The target is a CPL1-like domain-containing protein from Agaricomycetidae, possibly a single domain of it: MGLTACPITSASGPSGDFECLDTNNELESCGGCASIGQGLDCAAIEGAWNVGCEQGTCAVYTCIAGFRPSRDGKSCIAI

The starting binder is a nanobody of 120 residues: QVQLVETGGGLVQAGGSLRLSCAASGNISSIVTMGWFRQAPGKQRELVAAINRKLKPNYADSVKGRFTISRDNTKGSVYLQMNSLKPEDTAVYYCAAFASVPGEPPEDYWGRGTQVTVSS

Computed backbone of the complex, before any changes:
Amino acid sequence: MGLTACPITSASGPSGDFECLDTNNELESCGGCASIGQGLDCAAIEGAWNVGCEQGTCAVYTCIAGFRPSRDGKSCIAI
Amino acid sequence: QVQLVETGGGLVQAGGSLRLSCAASGNISSIVTMGWFRQAPGKQRELVAAINRKLKPNYADSVKGRFTISRDNTKGSVYLQMNSLKPEDTAVYYCAAFASVPGEPPEDYWGRGTQVTVSS
């Protein structure tokens, strides 16, 4: 189990604390530490409801009405 | 497992306001995104608003500017403030949660729904 120490940030900036994340599978910090812009929060993808993190890459399984999945499966495209 | 219970529905005149609440219980740490869907008679269920753990909201165009979603991660609660209500907002409103645990299939959970009726 490969864990990455990711900085924890707050509204006032970096807190100095870290959390251990598996960035290959963590959908809110996929592919790196999203807290410092080195990964993606898959749950923040516009128009997506069901998402996952697959080996460090966001995967979109479903999009809400008014969007369709992109061909690469990484986003929802407005219709 | 996650259980969702909605409260706050009712009858209101056009132009009025309602506030819906949804309390989650069970494995609330597994919840990634919470939201509200609605279904009017004869229509398909549609997303009204969603909010992730980082409190980033997403709204259907038909409610943007009138509805506000908020979430309390500590309580596992989500709220929908509905202002400037119109008769077309009449529907059963469902609380929903998207849950994910590493190594398991993701799952959606649904409340039983609460009726909102907006009279003209």

Residues are numbered sequentially along each chain, with no antibody numbering scheme. The site on the target includes helix residues A43 and A44, strand residues W49, N50, V51 and C63, and loop residues L27, E28, D41, I45 to A48, I64 and A65. It offers a mix of nonpolar surface, polar groups and negative charge. All structures and shifts in binding described here come from computation, and none has been measured.

## Step 1: A97->H

Would A97->H, in the binder's CDR3 loop, help or hurt the interaction with the target?

Result: Neither, really; predicted binding is about the same. The starting design cannot be placed reliably on the target, so A97 has no contacts to compare. The larger histidine only grazes target W49, apparently too lightly to matter, and the starting design stays.

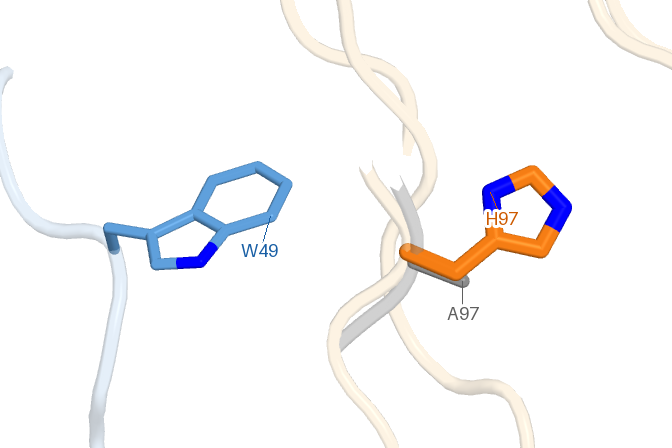
A97->H near target W49, with the old side chain in gray, the new one in orange and the target's residues in blue. Each close-up shows one of several predicted models, with close polar atoms joined by dashes; the description keeps to bonds found in a majority of the models.

## Step 2: G35->M and S100->T

A variant with G35->M in CDR1 and S100->T in CDR3 binds about as well as the starting design: true or false?

Result: False; it is predicted to bind worse. Methionine adds a long side chain where there was none, and threonine adds a methyl group. Neither design has a dependable bound structure, so contacts cannot explain the loss or assign it to one change. Both changes are dropped.

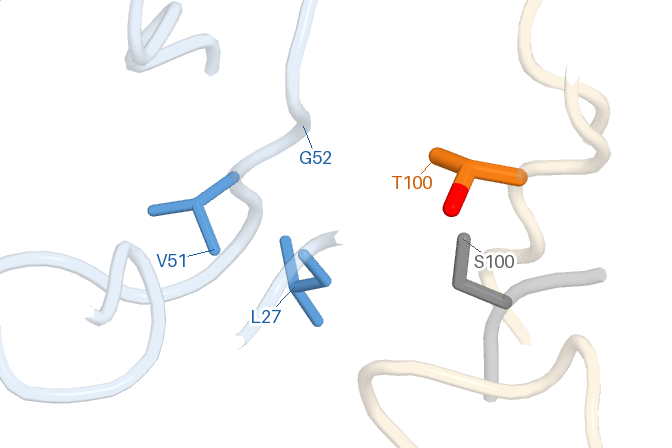
S100->T, with target L27, V51 and G52.

## Step 3: R53->Y

If you tried R53->Y in the binder's CDR2, what would you anticipate for binding?

Result: A predicted decline. A flexible, positively charged side chain gives way to a neutral aromatic one. Losing that charge could be costly against a site with acidic residues, but this is a guess, since the binder's placement is uncertain before and after. R53 stays.

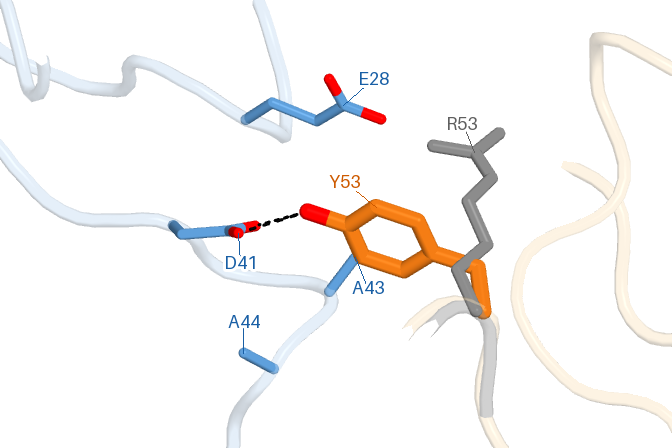
R53->Y, with the old binder laid onto the new pose, beside target E28, D41, A43 and A44.

## Step 4: A97->V

Is A97->V in CDR3 an improvement or a regression over the starting design?

Result: Neither; it is computed to perform on par. Valine adds a little nonpolar bulk, yet the binder still finds no well-defined position on the target. As with histidine, there is no evident benefit, and alanine remains.

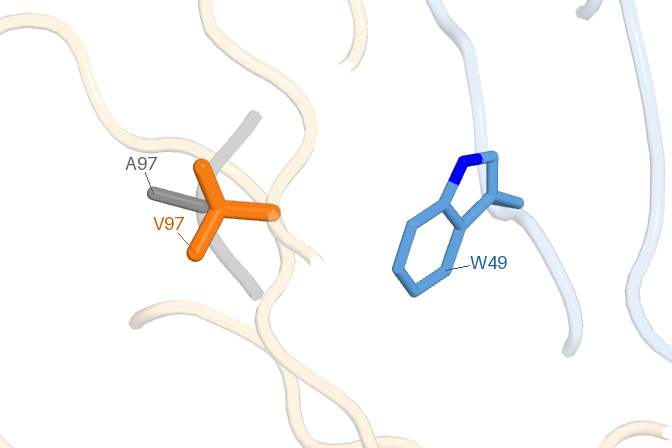
A97->V, with target W49.

## Step 5: V32->M and R53->S

What do V32->M in CDR1 and R53->S in CDR2 together do to binding?

Result: They weaken predicted binding, and neither is kept. There are no trustworthy contacts to consult. Both variants that remove binder R53 fare worse, which hints that the arginine is useful, although here the longer methionine could also be responsible.

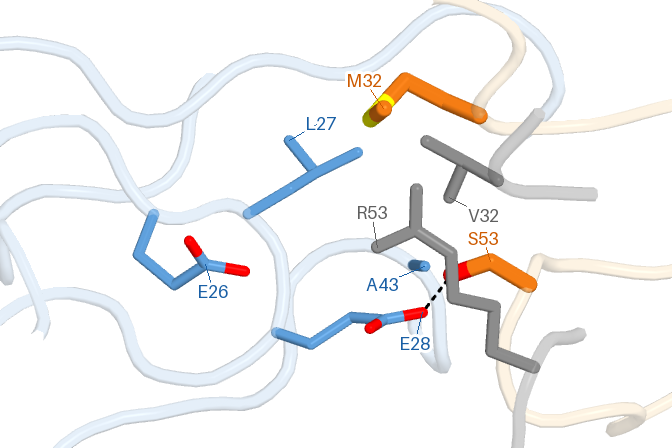
V32->M and R53->S, with target E26, L27, E28 and A43.

## Step 6: M34->A and D108->N

Is binding better after M34->A in CDR1 and D108->N in CDR3, or not?

Result: Better, yes, in the prediction. The binder now has a defined position, with its N108 hydrogen bonding to target W49 and N50. An amide suits such a role because it can both donate and accept hydrogen bonds. Binder A34 makes only faint contact with target W49, so any benefit from removing methionine may be indirect. This step cannot separate the two changes, and both enter the best design so far.

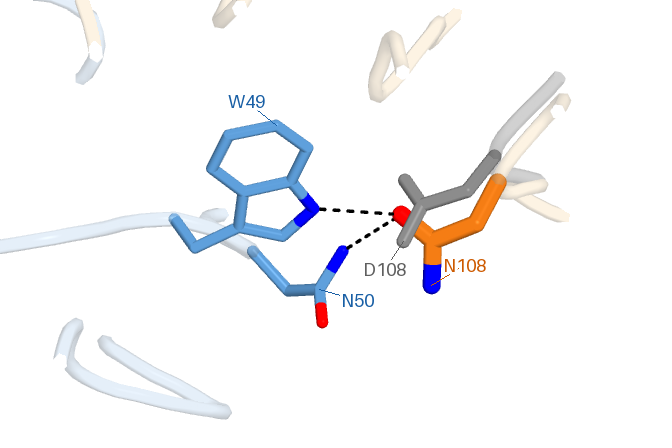
D108->N, with target W49 and N50.

## Step 7: G35->V

Would G35->V in CDR1 help or hurt the interaction?

Result: Hurt, according to the prediction. Glycine hardly reaches target W49, whereas valine packs against it, as binder N108 now does too. However, binder F37 and A50 lose their packing on that tryptophan, and binder T33 loses its hydrogen bond to the W49 backbone. The added bulk seems to displace contacts worth more than its own, so G35 stays.

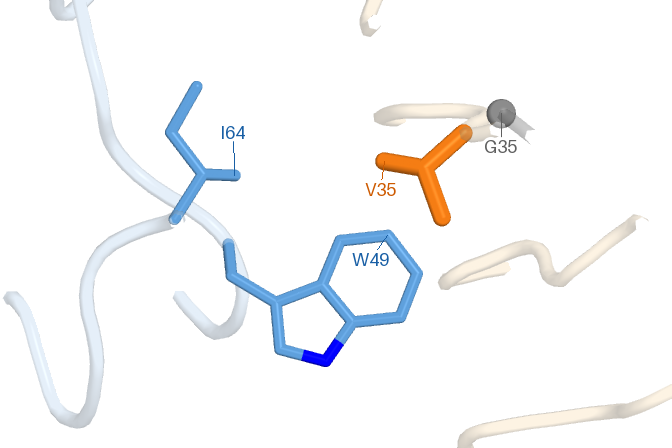
G35->V, with target W49 and I64.

## Step 8: K54->R

The variant with K54->R in CDR2 and the best design so far bind about equally: true or false?

Result: False; the variant is predicted to bind better. Lysine forms a salt bridge with target D41. Arginine preserves it and also packs against target D41 and A44. Its broad, flat guanidinium group probably helps by offering more contact surface with the same charge. R54 is carried forward.

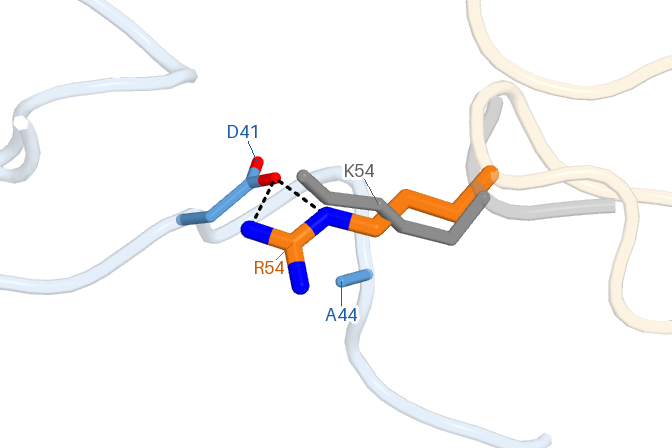
K54->R, with target D41 and A44.

## Step 9: V32->I

What outcome would you anticipate from V32->I in CDR1?

Result: Essentially no change in predicted binding. Valine and isoleucine, both branched and nonpolar, rest against the same target residues, L27 and A43. Binder R53 picks up a contact with target A43, but to no clear advantage, and V32 is retained.

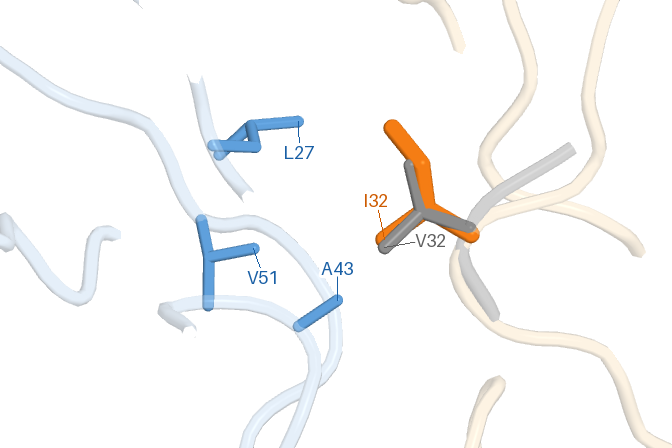
V32->I, with target L27, A43 and V51.

## Step 10: F98->L

In terms of binding, is F98->L in CDR3 an improvement or a regression?

Result: Neither; modelled binding is on par with the best design so far. Phenylalanine spans target W49, N50 and V51, while the smaller leucine keeps only W49. Binder T33 also loses its hydrogen bond to the target backbone, and binder N58 its contact with target I64. In exchange, binder V32, E46 and L47 gain packing on target E28, A65 and W49, respectively. The gains and losses plausibly cancel, and F98 stays.

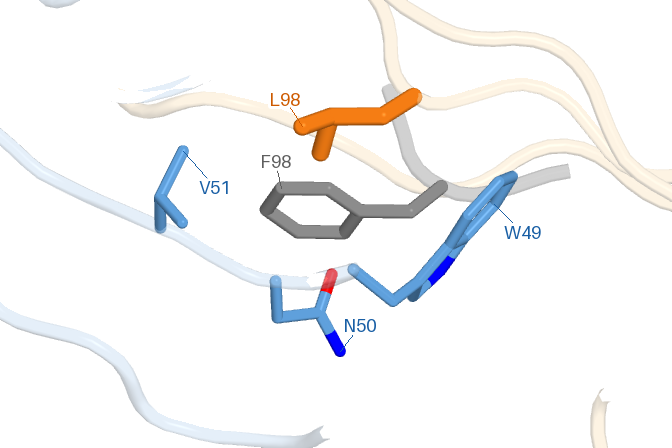
F98->L, with target W49, N50 and V51.

## Step 11: T33->L

What does T33->L in CDR1 do to binding?

Result: It greatly strengthens predicted binding. Threonine packs against target W49 and hydrogen bonds to its backbone. Leucine gives up that bond but reaches both A43 and W49 of the target, suggesting that a longer nonpolar side chain better fills the space between helix and strand.

Elsewhere, binder V32, E46 and L47 gain contacts with target E28, A65 and W49, respectively. Binder R54 loses its salt bridge to target D41, and binder N58 leaves target I64. The same three gains appear in step 10 without a net benefit, which points to the leucine itself as the likely cause. L33 joins the best design so far.

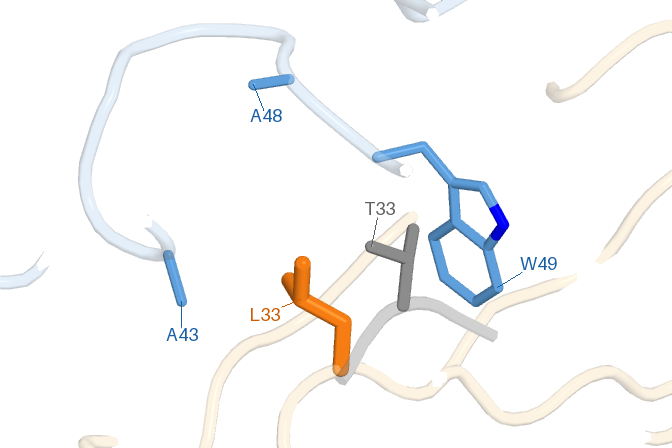
T33->L, with target A43, A48 and W49.

## Step 12: N108->D

Is binding better after N108->D, which restores the original CDR3 residue, or not?

Result: Not better; it is predicted to be about unchanged. Aspartate hydrogen bonds to target W49 and N50, as asparagine does. Target E46 also gains a salt bridge from binder K56 and a hydrogen bond from binder N58, without evident benefit. This reversal suggests that M34->A may be the more important change in step 6, though the surrounding design now differs. N108 stays.

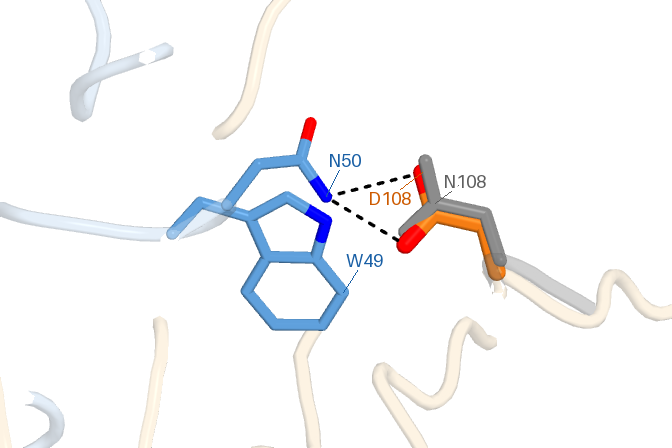
N108->D, with target W49 and N50.

## Step 13: L33->V

Would L33->V in CDR1 help or hurt the interaction with the target?

Result: Hurt, and the predicted loss is large. Valine still meets target W49 but falls short of A43. Binder N52 also loses its packing on target A43, binder K56 its hydrogen bond to the backbone of target A44, and binder F98 its contact with target L27. Binder V32 gains a contact with that leucine, evidently too little to compensate. Valine is about the size of threonine, so reach appears to matter here as well as nonpolar character. L33 is kept.

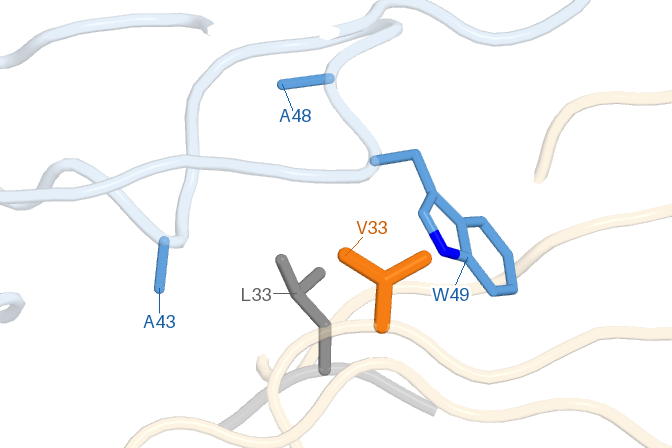
L33->V, with target A43, A48 and W49.

## Step 14: A96->I and N108->Q

With A96->I and N108->Q, both in CDR3, the binder does about as well as the best design so far: true or false?

Result: False; its computed binding is far worse. Isoleucine lies against target W49, as alanine does. Glutamine keeps a hydrogen bond to target W49 and packs against it, but loses the bond to target N50. Binder F37 comes away from target W49, while binder A60 gains contact with target A65. Extra bulk may disturb the fit around the tryptophan, but either change could be responsible. Both are dropped.

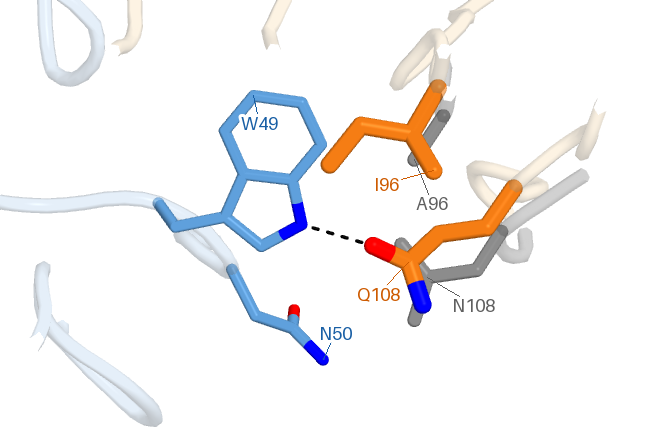
N108->Q and A96->I, with target W49 and N50.

## Step 15: G35->K and A96->F

If you tried G35->K in CDR1 with A96->F in CDR3, what would you anticipate?

Result: A steep decline in predicted binding. Beforehand, binder G35 just brushes target W49 and binder A96 packs against it. Afterward, the binder can no longer be placed with confidence. A long charged chain and a large ring probably crowd the space the tryptophan needs, though their separate effects are unknown. Neither is carried forward.

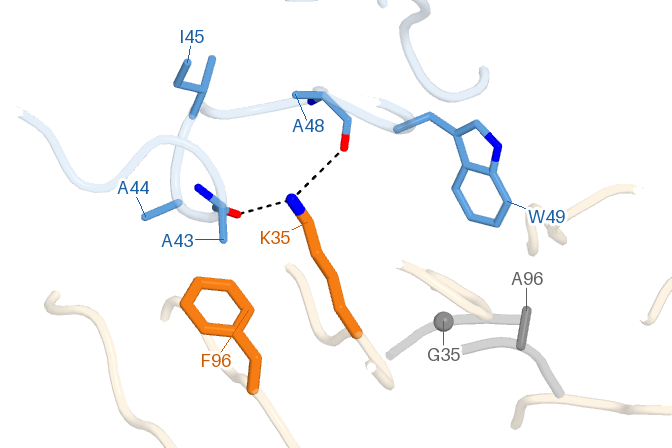
G35->K and A96->F, with target A43, A44, I45, A48 and W49.

## Step 16: S100->A

Is S100->A in CDR3 an improvement or a regression over the best design so far?

Result: Neither; the two are expected to bind similarly. Serine and alanine each make only glancing contact with target L27, so the serine hydroxyl seems to contribute little. S100 stays.

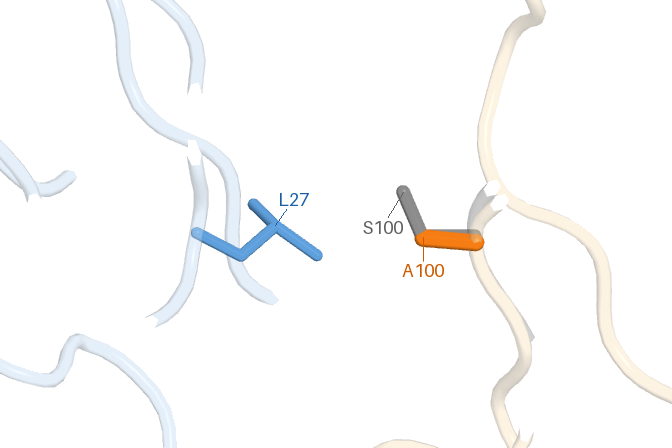
S100->A, with target L27.

## What the target wants

The best design overall comes from step 11 and carries T33->L, M34->A, K54->R and D108->N: QVQLVETGGGLVQAGGSLRLSCAASGNISSIVLAGWFRQAPGKQRELVAAINRRLKPNYADSVKGRFTISRDNTKGSVYLQMNSLKPEDTAVYYCAAFASVPGEPPENYWGRGTQVTVSS

It is predicted to bind far better than the starting design, and its interface is modelled with confidence.

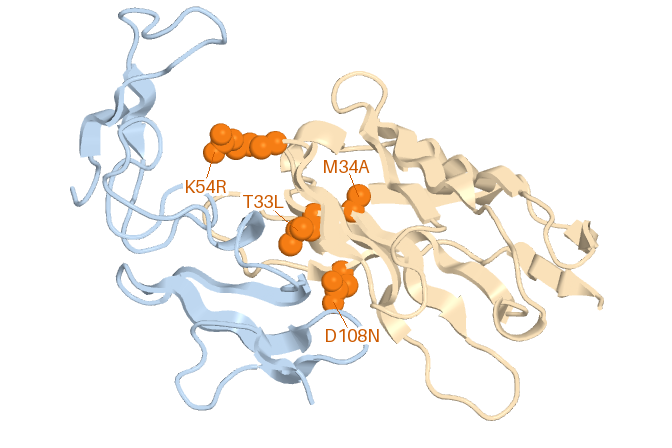
The whole final complex, with the target in pale blue, the binder in pale orange and the side chains that differ from the start as orange spheres.

The predictions favor a binder that surrounds target W49 with nonpolar side chains while leaving it room. Binder L33, F37, L47, A50, A96 and F98 supply that lining, with F37 and L47 coming from the framework. The clearest preference is at binder position 33, where leucine reaches both A43 and W49 of the target and does far better than threonine or valine. At binder position 108, a short polar side chain, asparagine or aspartate, hydrogen bonds to target W49 and N50.

Around this center, binder R53 forms a salt bridge with target E28, and binder N52, K56 and N58 hydrogen bond to the target backbone at A43, A44 and G47, respectively. Binder L47 pairs its backbone with that of target A65, while binder F98 and P106 cover target L27. Alanine at binder position 34 is favored only as part of a pair of changes. Arginine at position 54 helps when introduced, although its salt bridge is absent from the final model.

The predictions tolerate isoleucine at binder position 32, leucine at 98 and alanine at 100. They disfavor shortening L33, replacing R53 or adding bulk at G35. On the less direct evidence of paired changes, they also favor keeping binder position 96 small and position 108 short, so that target W49 has space to fit.